Mutating a minibinder against an ECF sigma-70 factor

A glutamate stands out at this site, a charged side chain on strands that also carry tyrosine, phenylalanine and leucine. The target is an Actinomycetes RNA polymerase sigma-70 factor of the ECF subfamily, possibly just one domain of it.

Target sequence: MRPLTRNELALLDALLRHPFDGVEELRAQVRDVSATPGCTCGCGTLDLHVPDTAPRSSVASPVPLEGTVVGAGGEPVGGILLFAHDGRLSCLEVYSFADYPLPMPGPEQVRWDPPPEP

Starting minibinder, 92 residues: MREAIRLAKRLAFDIINGSDDVERDREELLRAILESGLSPREIARVFKEGVLLAAWNGDKFEHKIFHDIAMDILRELRRNGVDFEEIFSNYR

The two are predicted to dock like this:
């Protein structure tokens, strides 16, 4: 288990500036969040770990926020999903439209889309 | 696009249930995406619907299994001539 990198923190902070019910508690969790590798695909996906002492969020969705990852020319190359389970940050998933895994993007590489309704 | 979403949700349920049909589901989803000519945003929506279903109905691991399968589908789409780079090289 490790602290988030500066880039990972910047991205998470940027995601959590978006308004949704429960976001304030999730933002408060960032100070104490740690990470482990989130998948075996070679991408930047992270499992997130928040201490049990942190306040839990009332967020209802397990995926409260998503964005589109863009390449140098502004083209979509993948996406990012923020997960929360039991009111705690749990995963930051990166997926690729390309035939290569994406590293965790910087916040400037992400375009924010609200999730479509079910 | 509705057919691809339906197939993504079926794949997610079969992952949750440990079904033997997961590879068939993958192939059918790939075919539906190809036949529908979906844009990158539409493909991302299709995969998101499956990840959402897996996250809501499974435990914390099934959405990651779906993610890995979705990445395989994207790799295959690019090798089969769906060229996201060509589309976006003309975007500027």
């Amino acid at each position: 288990m490790r602290p988030l990198t500066r880039n990972e923190l910047a991205l998470l902070d940027a995601l959590l500036r978006h308004p949704f019910d429960g976001v304030e508690e999730l933002r408060a969790q960032v100070r104490d969040v740690s990470a482990t590798p989130g998948c075996t695909c070679g991408c930047g996906t992270l499992d997130l770990h928040v201490p049990d002492t942190a306040p839990r969020s009332s967020v209802a969705s397990p995926v409260p926020l998503e964005g589109t990852v863009v390449g140098a020319g502004g083209e979509p190359v993948g996406g990012i999903l923020l997960f929360a389970h039991d009111g705690r940050l749990s995963c930051l998933e990166v997926y690729s439209f390309a035939d290569y895994p994406l590293p965790m993007p910087g916040p400037e590489q992400v375009r924010w889309d609200p999730p479509p309704e079910p | 696009m509705r057919e691809a979403i339906r197939l993504a949700k079926r794949l997610a349920f079969d992952i949750i249930n440990g079904s033997d049909d997961v590879e068939r589901d993958r192939e059918e989803l790939l075919r539906a995406i190809l036949e529908s000519g979906l844009s990158p945003r539409e493909i991302a929506r299709v995969f998101k619907e499956g990840v959402l279903l897996a996250a809501w109905n499974g435990d914390k691991f099934e959405h990651k299994i779906f993610h890995d399968i979705a990445m395989d589908i994207l790799r295959e789409l690019r090798r089969n001539g769906v060229d996201f780079e060509e589309i976006f090289s003309n975007y500027r």

Every structure and outcome here comes from computation, and no affinity is measured. All mutations are in the binder, each made on the running best, which at first is the starting design.

1. Q: In which direction does leucine 74 to phenylalanine push binding? A: Downward, by prediction. A larger, aromatic side chain enters helix 4, but neither design is placed reliably on the target, so contacts cannot tell us why.

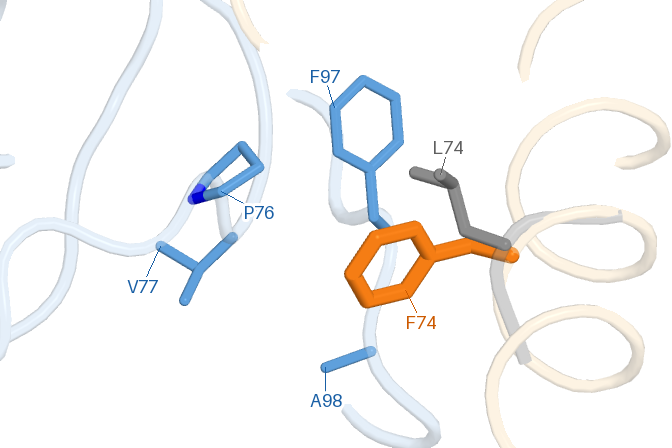
Leucine 74 to phenylalanine, old binder overlaid on the new pose, with the old side chain gray, the new orange, and target Pro76, Val77, Phe97 and Ala98 blue. Each close-up shows one of several predicted models, with close polar atoms joined by dashes; the text follows the consensus of the predictions, so the two can differ.

2. Q: After arginine 45 to phenylalanine plus leucine 74 to phenylalanine, does binding go down? A: Yes, predicted binding falls. Trading a charge for a ring in helix 3 does not rescue binder Phe74, and the pose remains uncertain.

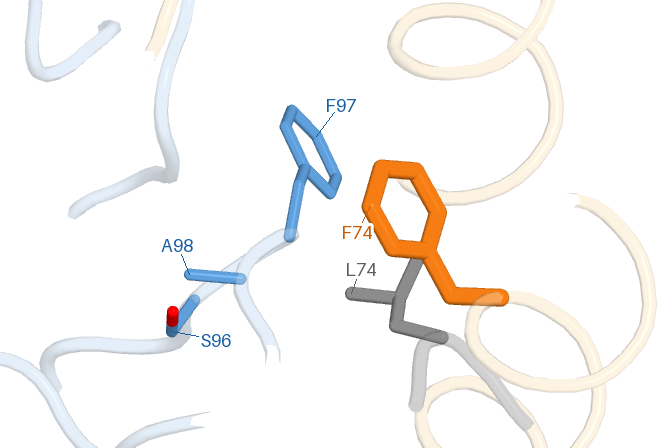
Leucine 74 to phenylalanine, with target Ser96, Phe97 and Ala98.

3. Q: Does histidine 63 to serine hurt binding? A: No, predicted binding is essentially unchanged. Helix 4 swaps a ring for a small hydroxyl group, with no dependable contacts to compare. We keep the starting design.

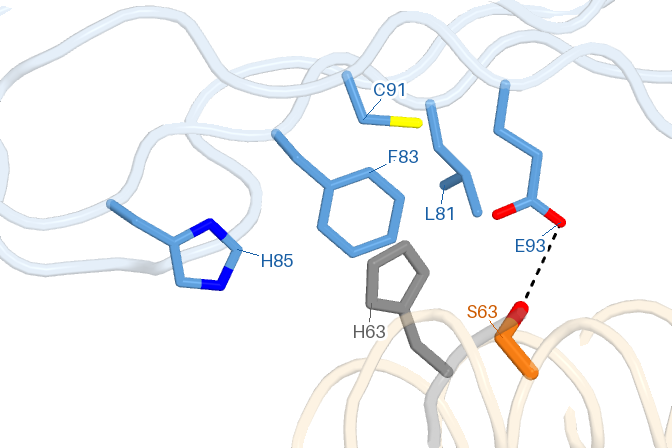
Histidine 63 to serine, with target Phe83, Cys91 and Glu93.

4. Q: Does the variant with tryptophan 56 to arginine and histidine 63 to alanine bind more tightly than the running best? A: No, modelled binding is weaker. Helices 3 and 4 each lose a ring, and we cannot tell which loss matters.

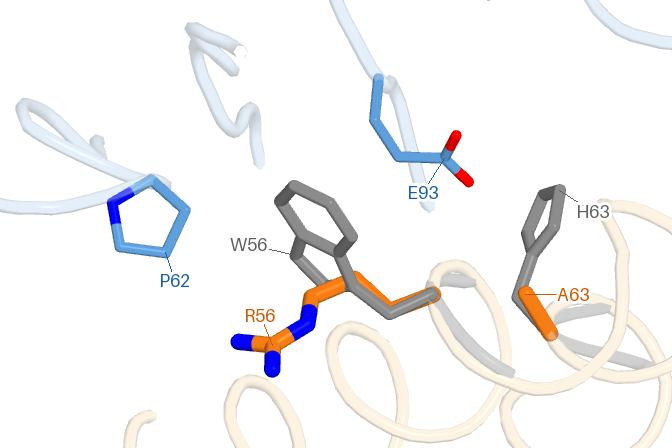
Tryptophan 56 to arginine and histidine 63 to alanine, old binder overlaid on the new pose, with target Pro62 and Glu93.

5. Q: Where do arginine 41 to lysine and lysine 48 to methionine push binding? A: Nowhere; the prediction stays put. Helix 3 keeps one positive charge and sheds another, still without a settled pose. Neither mutation is kept.

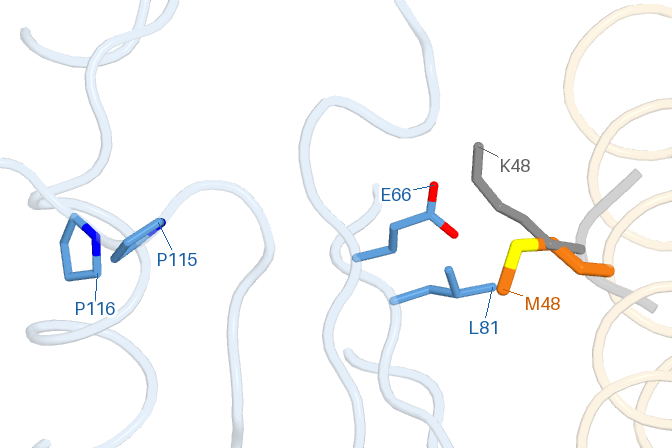
Lysine 48 to methionine, with target Glu66 and Leu81.

6. Q: After alanine 44 to glycine and histidine 63 to asparagine, does binding drop? A: Yes, it is predicted to. Glycine may loosen helix 3, while asparagine offers helix 4 less packing surface, but there is no trustworthy pose to check either idea.

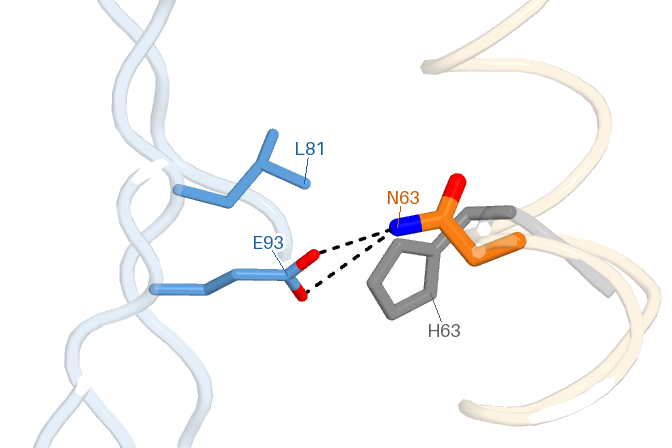
Histidine 63 to asparagine, old binder overlaid on the new pose, with target Leu81 and Glu93.

7. Q: Does phenylalanine 13 to tyrosine hurt binding? A: No, it helps in the prediction, and this becomes the running best. The binder now has a credible pose. Yet its Tyr13, in helix 1, makes no consistent contact with the target, so the gain is unexplained.

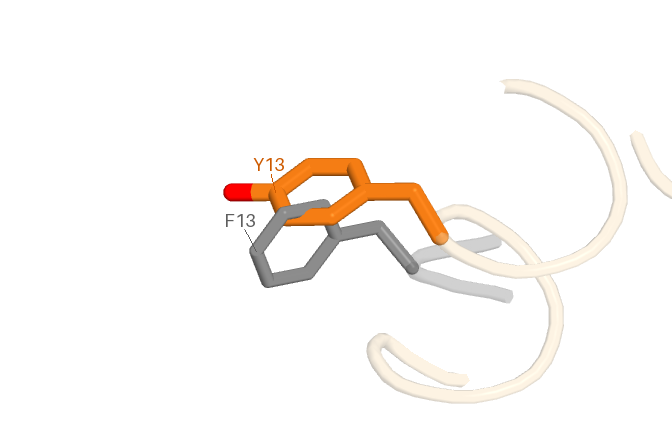
Phenylalanine 13 to tyrosine, with no target residue close enough to draw.

8. Q: With valine 51 to arginine and glutamate 85 to aspartate, is binding tighter? A: No, it is predicted to be far weaker. Beforehand, binder Val51 in helix 3 rests against target Tyr95, and binder Glu85, in a loop, has no regular partner. Afterward the pose is unreliable, and neither mutation can be blamed alone.

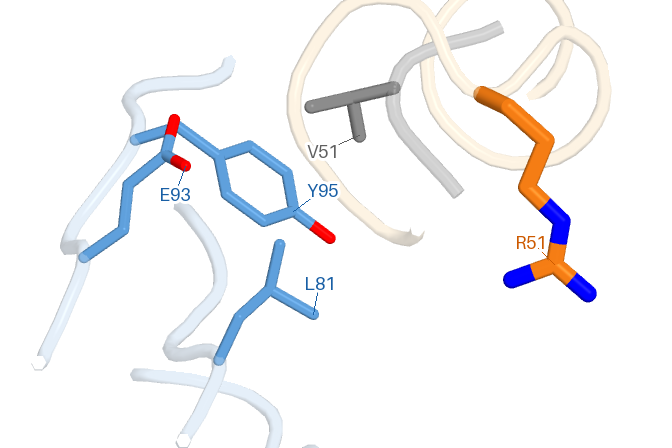
Valine 51 to arginine, overlaid on the earlier pose, with target Leu81, Glu93 and Tyr95.

9. Q: Which way does glutamate 86 to asparagine move binding? A: Downward, as modelled. This loop residue has no lasting target contact, yet the pose becomes doubtful when it changes. Contacts offer no reason.

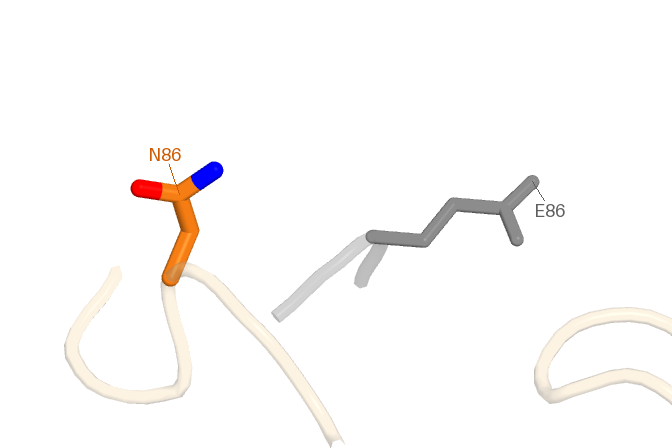
Glutamate 86 to asparagine, overlaid on the earlier pose, with no target residue near enough to draw.

10. Q: After alanine 44 to glycine and valine 51 to arginine, does binding go down? A: No, predicted binding goes up instead, and both are carried forward. Binder Arg51 keeps valine's contact with target Tyr95 and adds a salt bridge to target Glu93, plausibly because its long chain can pack while delivering a charge. Binder Gly44 only grazes target Phe97, where alanine packs.

Elsewhere, binder Arg41 and Arg75 gain hydrogen bonds to the backbones of target Pro76 and Cys41, respectively. Binder His63 meets target Cys91, while binder Leu74 leaves target Phe97. Neither mutation can take sole credit.

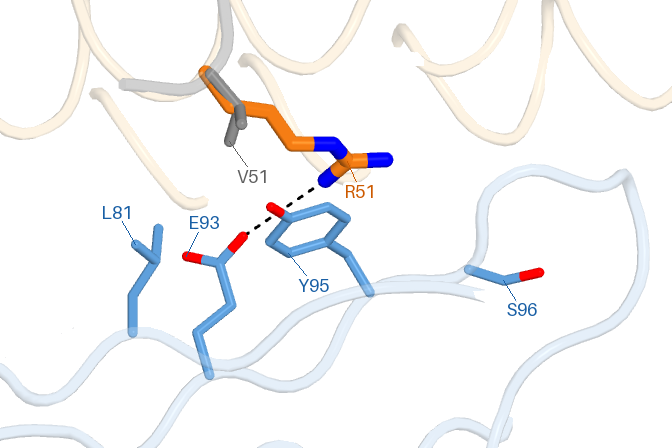
Valine 51 to arginine, with target Leu81, Glu93 and Tyr95.

11. Q: Do glutamate 28 to arginine and glutamate 85 to aspartate hurt binding? A: No, computed binding is about the same, and neither is kept. Binder position 28, in helix 2, has no stable partner either way, and binder Asp85 merely brushes target Tyr100. Binder Tyr91 gains a hydrogen bond to target Gln109, perhaps offsetting those lost from binder His67 to target Glu93 and binder Arg75 to target Cys41.

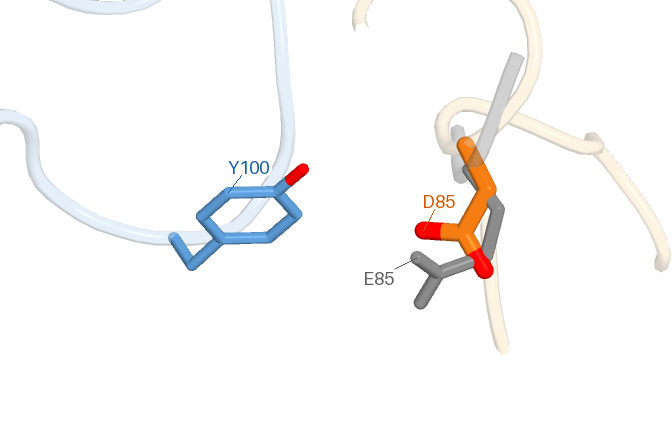
Glutamate 85 to aspartate, with target Tyr100.

12. Q: Does the variant with lysine 64 to histidine and tyrosine 91 to phenylalanine bind more tightly? A: No, expected binding is weaker. In helix 4, binder Lys64 forms a salt bridge with target Asp47, whereas the shorter, mostly neutral histidine lies against target Gly38. Binder Phe91 preserves the loop's packing against target Val77, Leu102 and Pro103. The lost bridge is thus the likelier cause, though binder Arg75 also loses its hydrogen bond.

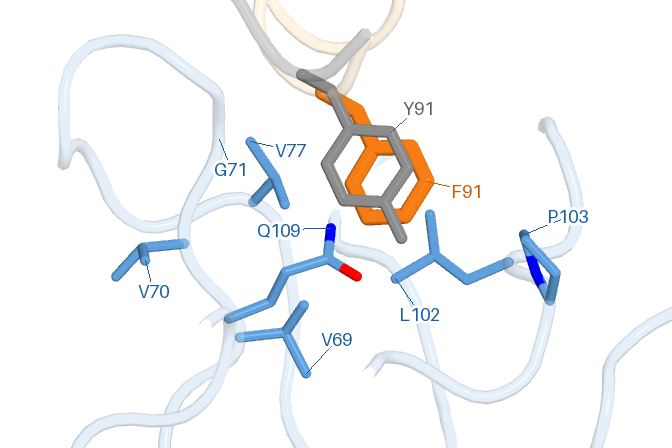
Tyrosine 91 to phenylalanine, with target Val77, Leu102 and Pro103.

13. Q: In which direction do histidine 67 to threonine and asparagine 90 to isoleucine push binding? A: Steeply downward, by prediction. Binder His67 in helix 4 nestles among target Cys39, Cys41, Glu93 and Tyr95, hydrogen bonding to the glutamate. Binder Asn90, in a loop, bonds backbone to backbone with target Ala72. The variant has no convincing pose. Threonine may be too short to fill the space, or isoleucine may distort the loop.

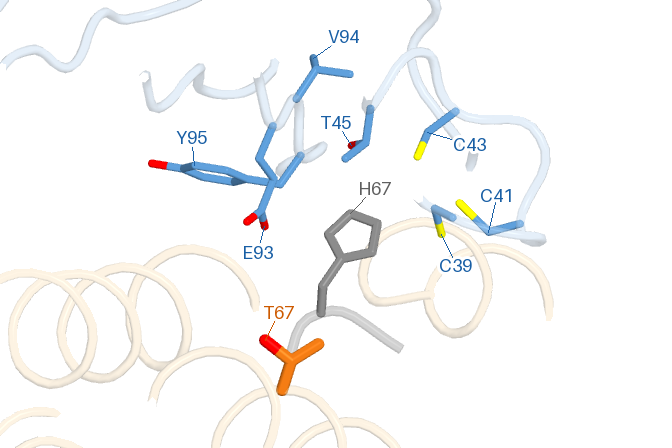
Histidine 67 to threonine, with target Cys39, Cys41, Glu93 and Tyr95.

14. Q: After glutamate 28 to arginine and glycine 44 to alanine, does binding fall? A: No, predicted binding rises greatly, giving a new running best. Binder Ala44 sits against target Phe97, which glycine hardly reaches, and its methyl group probably steadies helix 3 too. Binder Arg41, Arg51 and Lys64 gain packing with target Pro76, Leu81 and Asp47, respectively. Binder position 28 still lacks a persistent contact, so alanine is the more apparent explanation, although the charge reversal may contribute.

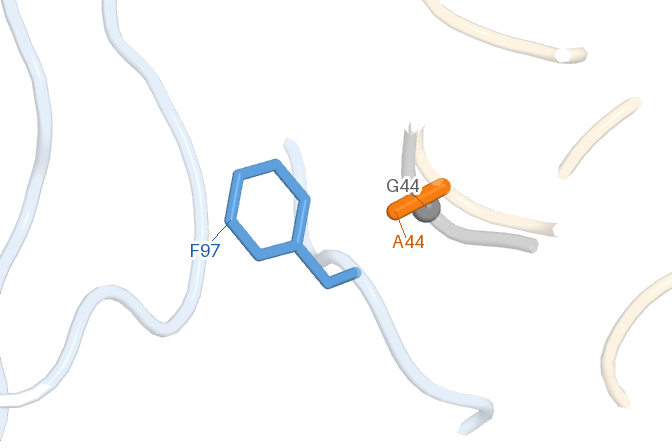
Glycine 44 to alanine, with target Phe97.

15. Q: Does methionine 71 to aspartate hurt binding? A: Yes, the predicted loss is large. Binder Met71 in helix 4 fits against target Cys41, Asp99 and Pro101, and with aspartate no dependable pose remains. A short acid presumably gives up that packing and repels target Asp99.

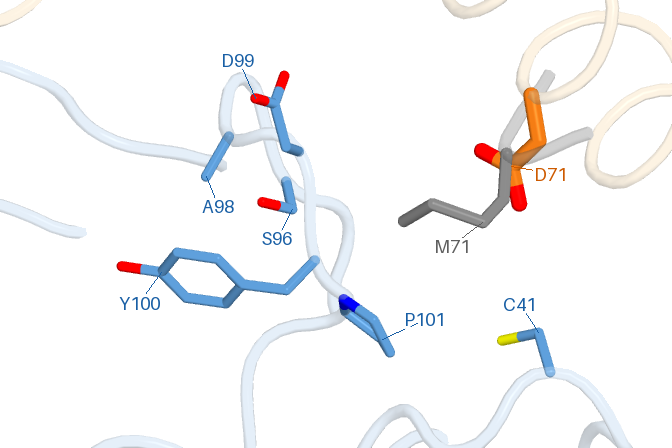
Methionine 71 to aspartate, with target Cys41, Asp99 and Pro101.

16. Q: With lysine 60 to tyrosine and arginine 75 to lysine, does the binder hold more tightly? A: No, modelled binding is much weaker. Either residue at binder loop position 60 leans on target His85. In helix 4, however, binder Arg75 hydrogen bonds to the backbone of target Cys41, while lysine just skims target Asp99. Binder His67 also loses target Cys39 and Cys43. Arginine's reach may secure this cysteine-rich loop, though its effect is not isolated.

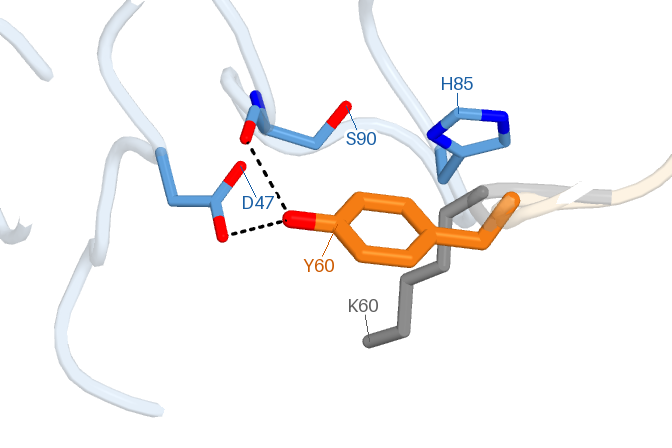
Lysine 60 to tyrosine, with target Asp47, His85 and Ser90.

17. Q: Which way do histidine 63 to tyrosine and arginine 78 to asparagine push binding? A: Far downward, as computed. Binder Tyr63 retains histidine's packing with target Phe83 and hydrogen bond to target Glu93, while leaving target Cys91 and reaching Leu81. Binder Asn78 in helix 4 still touches target Asp99 but lacks arginine's salt bridge, a plausible cost. Binder Lys48 also loses its bridge to target Glu66, and new polar contacts from binder Lys60 and Lys64 apparently cannot compensate.

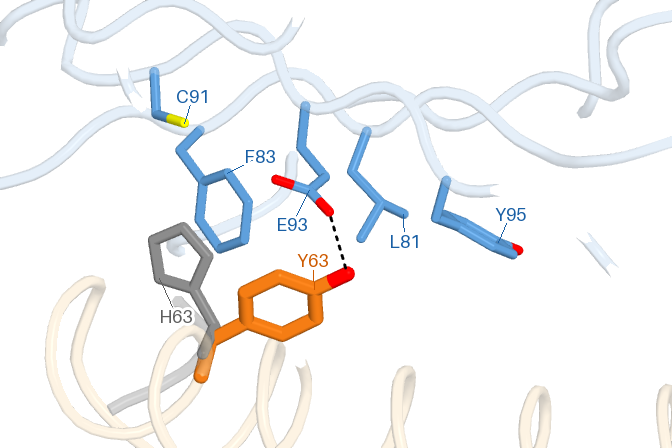
Histidine 63 to tyrosine, with target Leu81, Phe83, Cys91 and Glu93.

18. Q: After arginine 41 to glutamine and arginine 51 to methionine, does binding go down? A: Yes, predicted binding declines. Binder Gln41 loses arginine's hold on target Pro76. Binder Met51 still lies against target Leu81 and Tyr95 but cannot form the salt bridge to Glu93, and binder Lys48 switches from target Glu66 to Asp113. Packing alone seems not to replace the arginines' polar contacts.

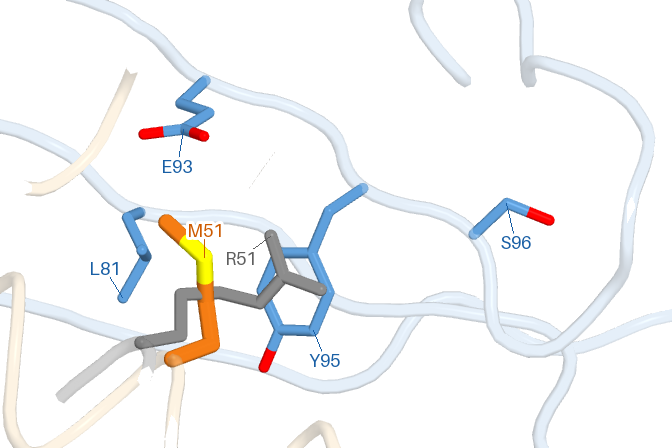
Arginine 51 to methionine, with target Leu81, Glu93 and Tyr95.

The overall best is variant 14, predicted to bind far better than the start. Its net mutations are phenylalanine 13 to tyrosine, glutamate 28 to arginine and valine 51 to arginine.

Final sequence: MREAIRLAKRLAYDIINGSDDVERDRERLLRAILESGLSPREIARVFKEGRLLAAWNGDKFEHKIFHDIAMDILRELRRNGVDFEEIFSNYR

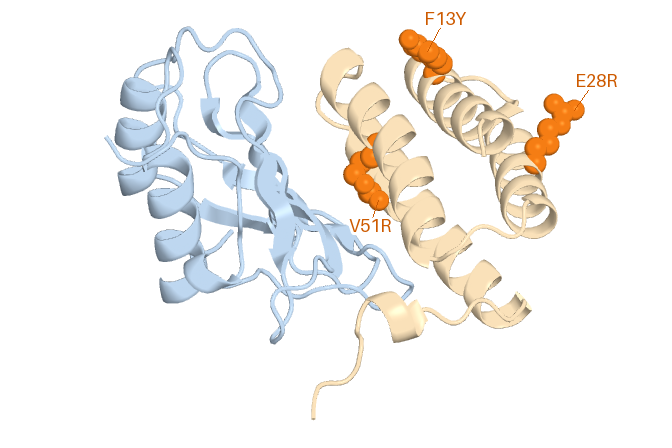
The final complex, target pale blue and binder pale orange, with side chains that differ from the start as orange spheres.

So what does this target want? The predictions favor positive side chains on helices 3 and 4 facing its acids: binder Lys48, Arg51, Lys64 and Arg78 pair with target Glu66, Glu93, Asp47 and Asp99, respectively. Binder His63 and His67 combine ring packing with hydrogen bonds to target Glu93, while binder Arg41 and Arg75 reach the target's backbone.

They also favor nonpolar packing, with binder Ala44 against target Phe97 and binder Met71 against target Cys41 and Pro101. Binder Leu74, Phe84, Ile87 and Phe88 cover the target loop around Ala98.

The predictions argue against an acid at binder position 71, phenylalanine at 74 and asparagine at 86. Less certainly, since those mutations come in pairs, they discourage shortening binder His67 or Arg75 and removing the positive charges at 41, 51, 64 and 78.